Researcher: What surface does this binder cover on its target, bacterial ATP synthase subunit delta?

The target sequence is MKVSTTDYAKTLYEMTKGKSQGEIDGIVSDFAKFLLKKRQAGKIGKISEKFSQIWNAKNKTVDCEISSVQKLDDQVVEKIRKYVAEKYHAEKVNVENRIDGKLKGGIVIRVGNEMIDASVSGMIFRLKKSLTN

The starting minibinder, of 90 residues, is SLEKFYKLFDLAEEILELLEEIEKNRGSPKRKKLLEELKEKLKEYYSHIKKHPELQKHWREYLDKYEKELKDEDKREVYKEAKKEVDESQ

Here is the predicted structure of the unmutated complex.
Amino acid sequence: MKVSTTDYAKTLYEMTKGKSQGEIDGIVSDFAKFLLKKRQAGKIGKISEKFSQIWNAKNKTVDCEISSVQKLDDQVVEKIRKYVAEKYHAEKVNVENRIDGKLKGGIVIRVGNEMIDASVSGMIFRLKKSLTN
Amino acid sequence: SLEKFYKLFDLAEEILELLEEIEKNRGSPKRKKLLEELKEKLKEYYSHIKKHPELQKHWREYLDKYEKELKDEDKREVYKEAKKEVDESQ
Repeated sequence: MKVSTTDYAKTLYEMTKGKSQGEIDGIVSDFAKFLLKKRQAGKIGKISEKFSQIWNAKNKTVDCEISSVQKLDDQVVEKIRKYVAEKYHAEKVNVENRIDGKLKGGIVIRVGNEMIDASVSGMIFRLKKSLTN
Repeated sequence: SLEKFYKLFDLAEEILELLEEIEKNRGSPKRKKLLEELKEKLKEYYSHIKKHPELQKHWREYLDKYEKELKDEDKREVYKEAKKEVDESQ
């Protein structure tokens, strides 16, 4: 039997809650070195994922990735942030904008395992549907 | 900081391995020695947590699920004895 990735992540959360960013960075760095020493570096990705989930749940925070063919205007990003905050009942939304030239246009919003097609056409269609149905 | 987690994780894994070894050795003469090793490791584990308050929330009760699932009354008694001895030491 081994200590689970969830157990590692919960412990890392308890070590870092209430700390400054500089302190958190140091703690995470030391923890990664520990995993390397124990030859458990392969678990780092899973532990990091679970840590982010625990942290976000405790702080009512949502991670949001926006993929678009062009850099989005700040006003558009802010509208998306507000939409995601309301949809997920979040106090804070962390937005990362990625440029993906392979998109056929529009915007793809990813929140956790959910993908939202926020293309101009898709958003207009959904808005019209809610107003007429 | 790193050392307290390092020690905790090593102790937890050693305890989990001892629990598996005890299960594999039901009815064996080795079982009594394994239970004594388990008691000593549990005392180290709870003593370490007592010294480091930030570890208590998750790790003090962490082993309770394995104690609860023990089919062997002797294993449960070893858990109780180890916790009591550490809680009473000051």

Modeller: It covers the N-terminal tail and the neighbouring helices, where aromatic and methionine side chains lie among charged ones. Binder helices 1 and 3 face this surface. All structures and binding effects here are computed, not measured.

Researcher: Binder D10 forms a salt bridge with target K38, L16 touches target M1 and K2, and E20 hydrogen-bonds to the M1 backbone. Is the D10Y, L16V, E20Y variant a poorer binder than our reference, the starting design?

Modeller: Yes, it is predicted to be poorer. No reliable bound arrangement emerges. Losing the acidic contacts or shortening the leucine could each contribute. The reference changes only when a variant improves on it.

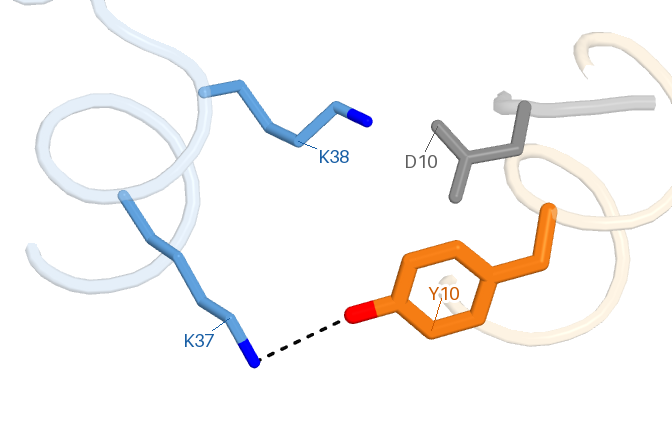
D10Y beside target K37 and K38, with the old side chain gray, the new one orange and target residues blue. In every panel, a dashed line is a polar contact in that particular model; some don't hold up in repeat predictions, and the text doesn't count them.

Researcher: Does D10E alone, keeping the charge opposite target K38, retain less affinity than the reference?

Modeller: It probably retains less, by the prediction. Its placement is uncertain, though the extra methylene may position the carboxylate less well.

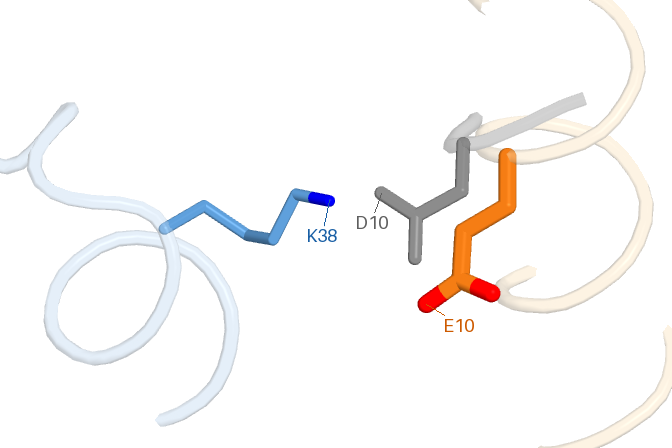
D10E beside target K38.

Researcher: Binder L2 rests against target D30, and binder K57 pairs with target E14. Does the L2S, K57P variant bind less or more avidly?

Modeller: Less avidly, as modelled. Its contacts are unresolved. Proline removes the charge and may disturb helix 3, while serine offers less packing surface.

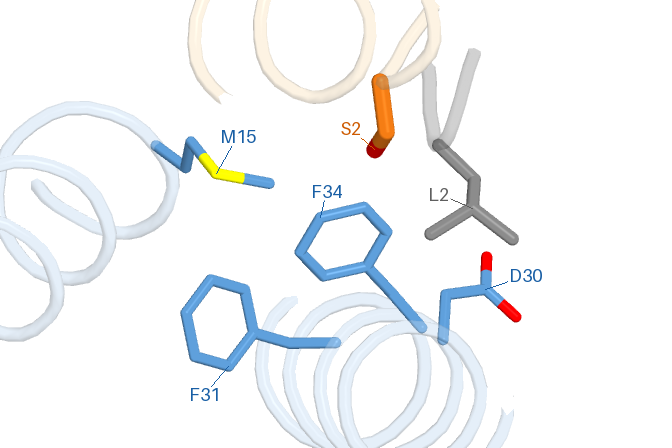
L2S with target M15, D30, F31 and F34.

Researcher: Binder Y6 touches target F34, E13 interacts with target K2, V3 and Y8, and H58 with target D7 and K10. Are Y6S, E13Q and H58D together expected to increase affinity?

Modeller: No, a large decrease is expected. Without a dependable structure, I can only suggest causes: a lost aromatic ring, a lost salt bridge, and an aspartate that may repel target D7.

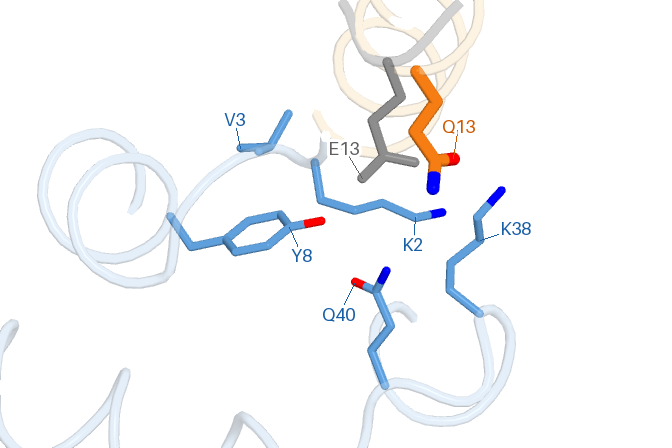
E13Q, laid onto the reference pose, with target K2, V3, Y8, K38 and Q40.

Researcher: L2W enlarges the binder residue against target D30. Is this variant a poorer binder?

Modeller: Yes, poorer in the prediction. It cannot be placed with confidence; the indole may be too bulky for this spot.

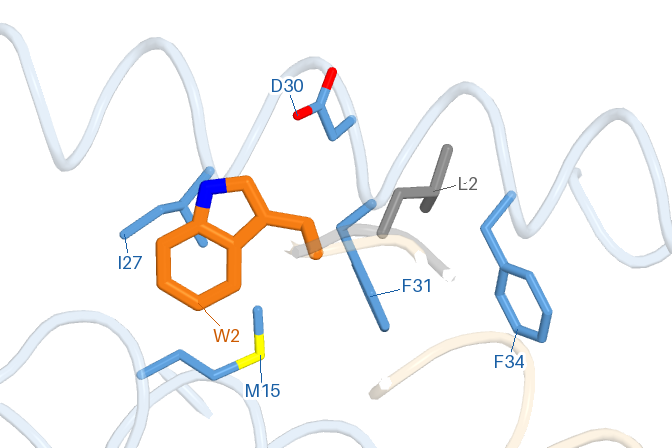
L2W with target M15, I27, D30, F31 and F34.

Researcher: L2E puts an acid at that same position, and Y62K replaces a tyrosine hydrogen-bonded to target D7. Does the pair retain less affinity?

Modeller: No, it is predicted to hold more, and becomes the reference. Binder E2 touches target M15 and forms a salt bridge with target K19. Binder K62 pairs with target D7, lies against M1 and hydrogen-bonds to the target's K2 backbone. Binder F5, Y6 and F9 gain packing, while E13 loses its earlier partners. Matching charges probably helps, but neither replacement can be credited alone.

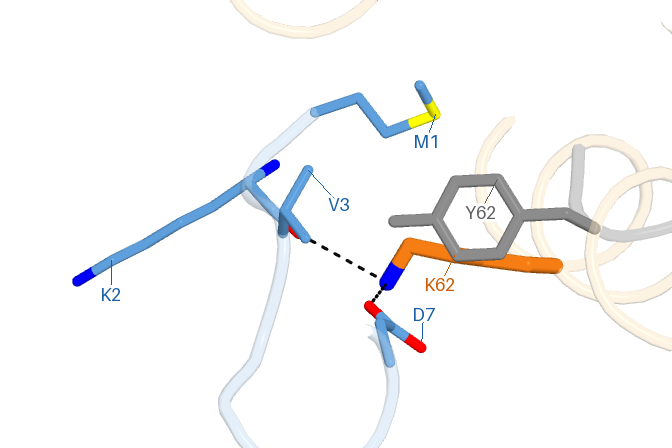
Y62K with target M1, K2, V3 and D7.

Researcher: Binder F5 lies against target T11, E14 and M15. Does F5Y bind less or more avidly than the reference?

Modeller: More avidly, by the prediction, so Y5 is carried forward. Its partners are unchanged, and the contacts do not explain the gain. A hydroxyl may suit these partly polar surroundings.

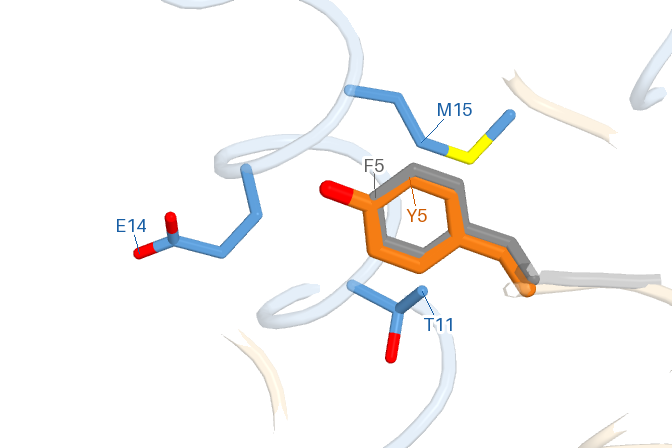
F5Y with target T11, E14 and M15.

Researcher: Binder E2 contacts target M15, I27 and K19, while E37, on binder helix 2, has no lasting target contact. Are E2S and E37K expected to increase affinity?

Modeller: No, essentially no change is expected, and the reference stays. S2 only grazes target M15, binder K37 finds no steady partner, and H58 loses its packing against target K10. The salt bridge at position 2 seems dispensable.

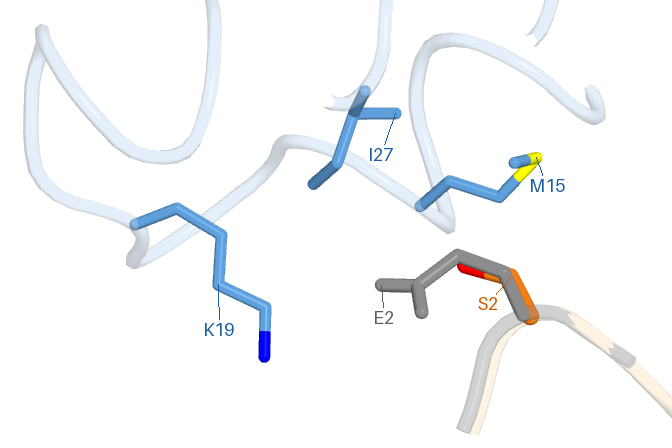
E2S with target M15, K19 and I27.

Researcher: Y45, on binder helix 2, touches target M1. Is the Y45L variant a poorer binder?

Modeller: No, it is predicted to be better, and becomes the reference. Leucine hardly reaches target M1, but binder W59 now meets that methionine, while H58 loses contact with target K10. The smaller side chain may let the target's tail settle against helix 3.

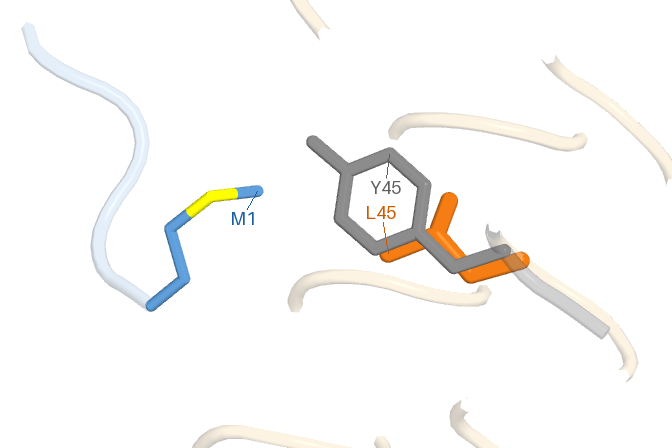
Y45L beside target M1.

Researcher: Binder E2 contacts target M15 and K19, H58 hydrogen-bonds to target D7, and K75 on helix 4 has no steady target partner. Does the E2N, H58F, K75I variant retain less affinity?

Modeller: No, its computed affinity is about the same, so it is not adopted. N2 keeps only target M15, F58 leans on target D7 and K10, and I75 stays unengaged. Binder K62 loses its backbone hydrogen bond. Added packing may offset the lost polar contacts.

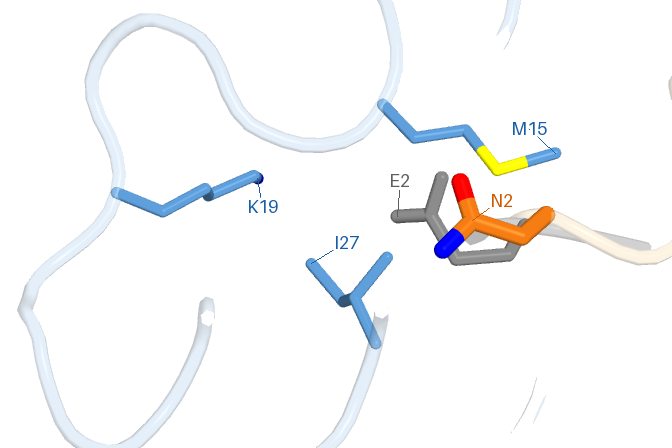
E2N with target M15, K19 and I27.

Researcher: Binder F9 sits among target V3, Y8, T11, F31 and F34. Does F9Y bind less or more avidly?

Modeller: Far less avidly, as modelled. The tyrosine hydrogen-bonds to target T11 but loses F31. Binder E2 and Y6 also lose target K19 and M15, respectively. Burying a hydroxyl in this largely nonpolar pocket probably costs more than the new bond repays.

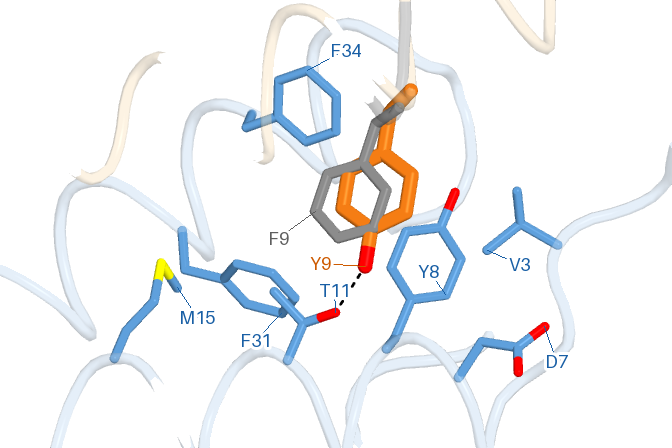
F9Y with target V3, D7, Y8, T11, M15, F31 and F34.

Researcher: Binder E2 meets target M15 and K19, A12 grazes target M1 and V3, and K62 engages target M1, K2 and D7. Are E2Y, A12L and K62N expected to increase affinity?

Modeller: No, a large decrease is expected. Y2 touches target M15 and I27, L12 touches target V3, and N62 has just a hydrogen bond to target D7. Binder W59 and L63 also leave target M1. Losing the lysine's charge and the hold on the tail is a plausible cause, though not an isolated one.

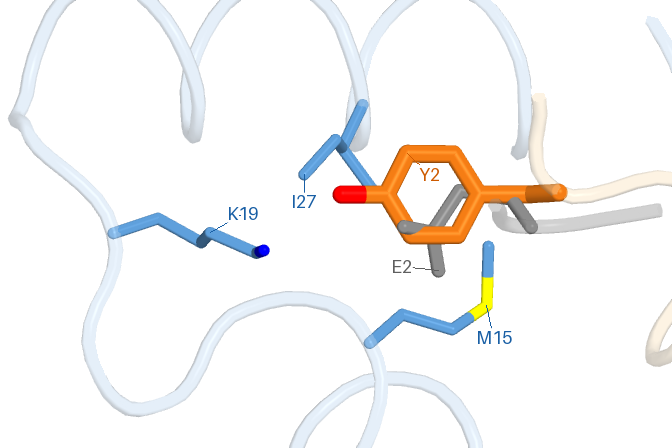
E2Y with target M15, K19 and I27.

Researcher: Binder Y5 covers target T11, E14 and M15, and Y66 touches target M1. Is the Y5H, Y66W variant a poorer binder?

Modeller: Yes, far poorer in the prediction. H5 keeps only target M15, while W66 reaches target M1 and V3. The binder shifts, losing E2's contacts and Y6's hydrogen bond to the target F31 backbone. Either the smaller ring or the larger one could be unseating it.

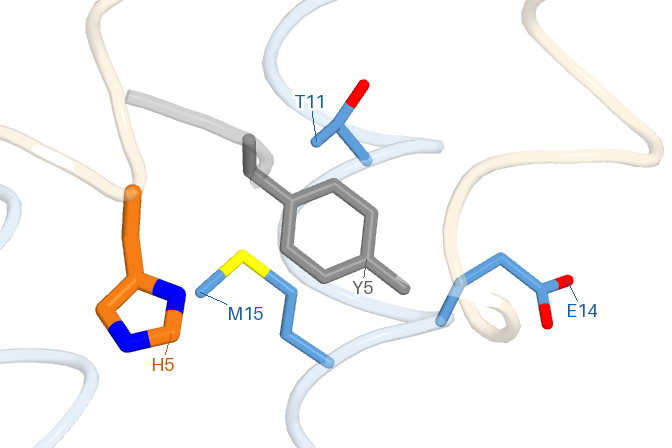
Y5H with target T11, E14 and M15.

Researcher: Binder H58 hydrogen-bonds to target D7, and L63 rests on target M1. Does the H58N, L63R variant retain less affinity?

Modeller: Yes, it is predicted to retain far less. No trustworthy complex emerges. Arginine puts a charge where leucine met a nonpolar side chain, and asparagine may not reach target D7.

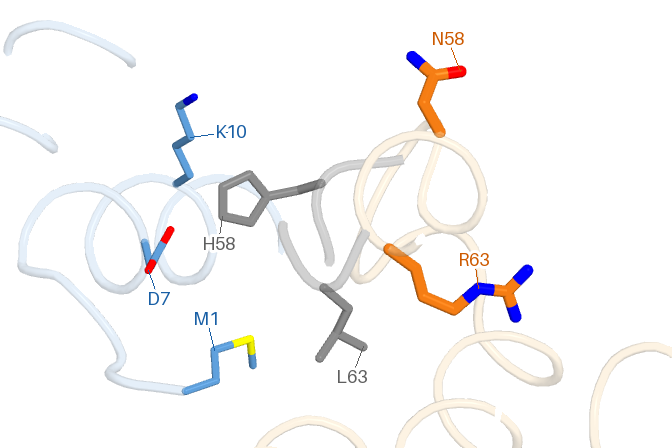
H58N and L63R, laid onto the reference pose, with target M1, D7 and K10.

Researcher: E2D shortens the binder acid that meets target M15 and K19. Does it bind less or more avidly?

Modeller: About equally avidly, as computed, so E2 stays. D2 keeps target M15 but loses the salt bridge, again suggesting that this pairing adds little.

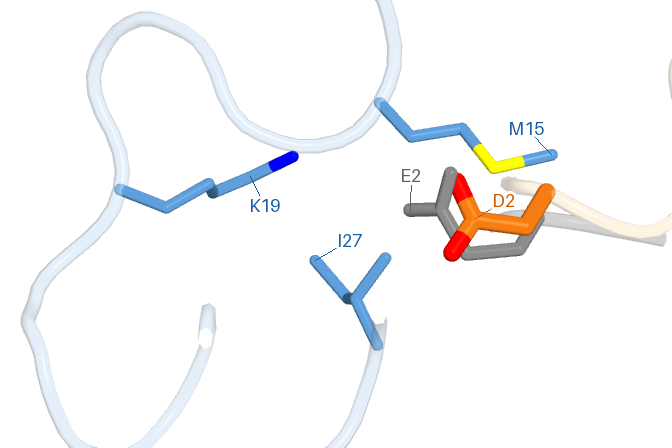
E2D with target M15, K19 and I27.

Researcher: Binder F9 fills the target's aromatic pocket, E13 now pairs with target K38, and L19 just brushes target M1. Are F9L, E13L and L19E expected to increase affinity?

Modeller: Yes, an increase is expected, and all three enter the reference. L9 contacts target Y8, F31 and F34, L13 lies against target V3 and K38, and E19 hydrogen-bonds to the target M1 backbone. Binder Y66 also gains a bond to that backbone, D10 meets target F34 and H58 meets target K10, although W59 leaves target M1 and V3. The leucines may form a better-fitting nonpolar face while the hydrogen bonds secure the tail, but their shares cannot be separated.

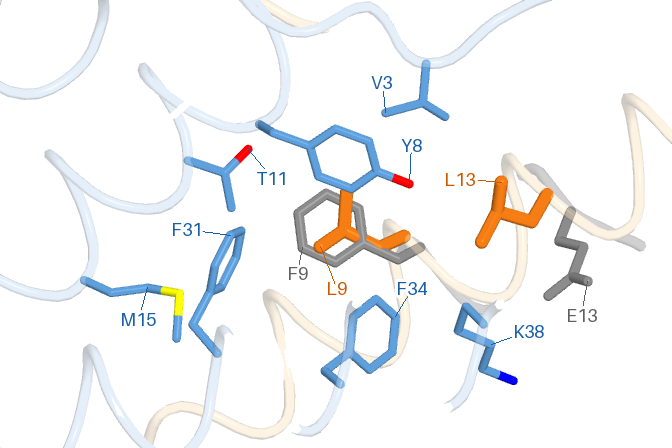
F9L and E13L with target V3, Y8, T11, M15, F31, F34 and K38.

Researcher: Binder Y6 contacts target M15, F31 and F34, L16 touches target M1 and K2, and K62 links the tail with target D7. Is the Y6K, L16I, K62Y variant a poorer binder?

Modeller: Yes, it is predicted to be much poorer. Its geometry is uncertain. Position 6 loses its ring against a nonpolar patch, position 62 loses its charge, and isoleucine's branching may fit less well.

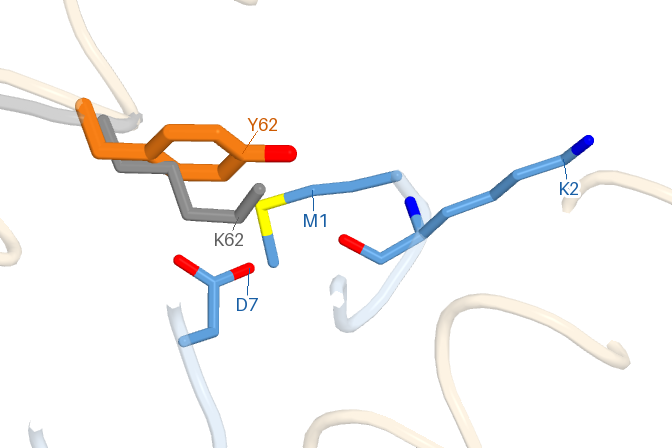
K62Y, laid onto the reference pose, with target M1, K2 and D7.

Researcher: Binder Y5 covers target T11, E14 and M15, L9 occupies the aromatic pocket, and A12 skims target M1 and V3. Does the Y5W, L9K, A12L variant retain less affinity?

Modeller: Yes, far less by the prediction. The new contacts cannot be assigned. Burying lysine among aromatic rings is probably costly, and the larger residues at 5 and 12 may add crowding.

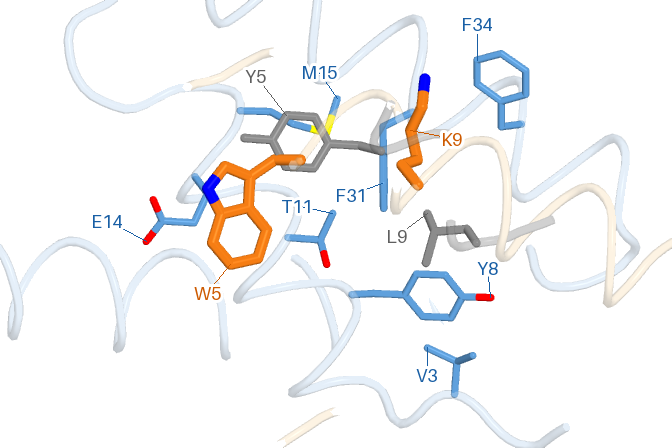
L9K and Y5W with target V3, Y8, T11, E14, M15, F31 and F34.

Researcher: Binder E19 hydrogen-bonds to the target M1 backbone. Does E19W bind less or more avidly?

Modeller: Far less avidly, as modelled. Tryptophan makes no lasting target contact, and binder L13 loses target V3. This single replacement suggests that the glutamate helps hold the tail in place.

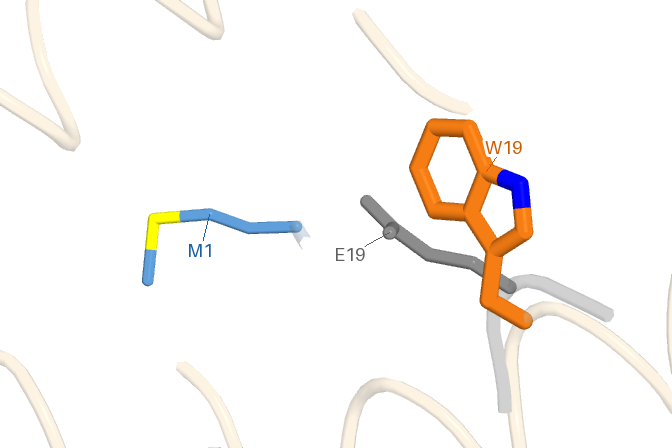
E19W beside target M1.

Researcher: Which design comes out best overall?

Modeller: The one carrying L2E, F5Y, F9L, E13L, L19E, Y45L and Y62K. It is predicted to bind far better than the start, with a confidently modelled interface.

Its sequence is SEEKYYKLLDLALEILELEEEIEKNRGSPKRKKLLEELKEKLKELYSHIKKHPELQKHWREKLDKYEKELKDEDKREVYKEAKKEVDESQ

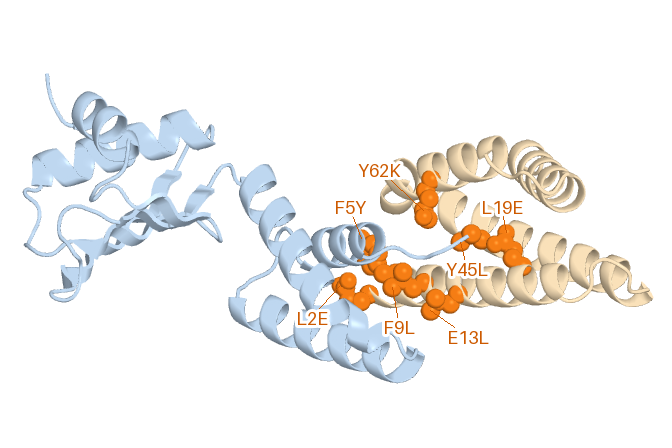
The whole final complex, with the target pale blue, the binder pale orange and side chains that differ from the start as orange spheres.

Researcher: What does this target want from a binder?

Modeller: The predictions favor a nonpolar face on helix 1. Binder L9 sits among target Y8, F31 and F34, flanked by L13 against target V3 and Y6 against target M15 and the phenylalanines. Tyrosine is favored at binder position 5, over target T11, E14 and M15, and aspartate probably suits position 10 better than glutamate, opposite target K38.

They also favor holding the target's tail. Binder L16, L63 and Y66 surround target M1, with E19 and Y66 hydrogen-bonding to its backbone, and leucine is preferred to tyrosine nearby at 45. Binder K62 supplies a positive charge for target D7, supported by H58 and W59. Position 2 is more permissive: aspartate matches glutamate, as do serine and asparagine in combined variants, though tryptophan fares worse than leucine.

The clearest things to avoid, on these predictions, are tyrosine at 9 and tryptophan at 19. Variants with several replacements also caution against positive charge at 6, 9 or 63, a larger residue at 12, proline in helix 3, and giving up the lysine at 62.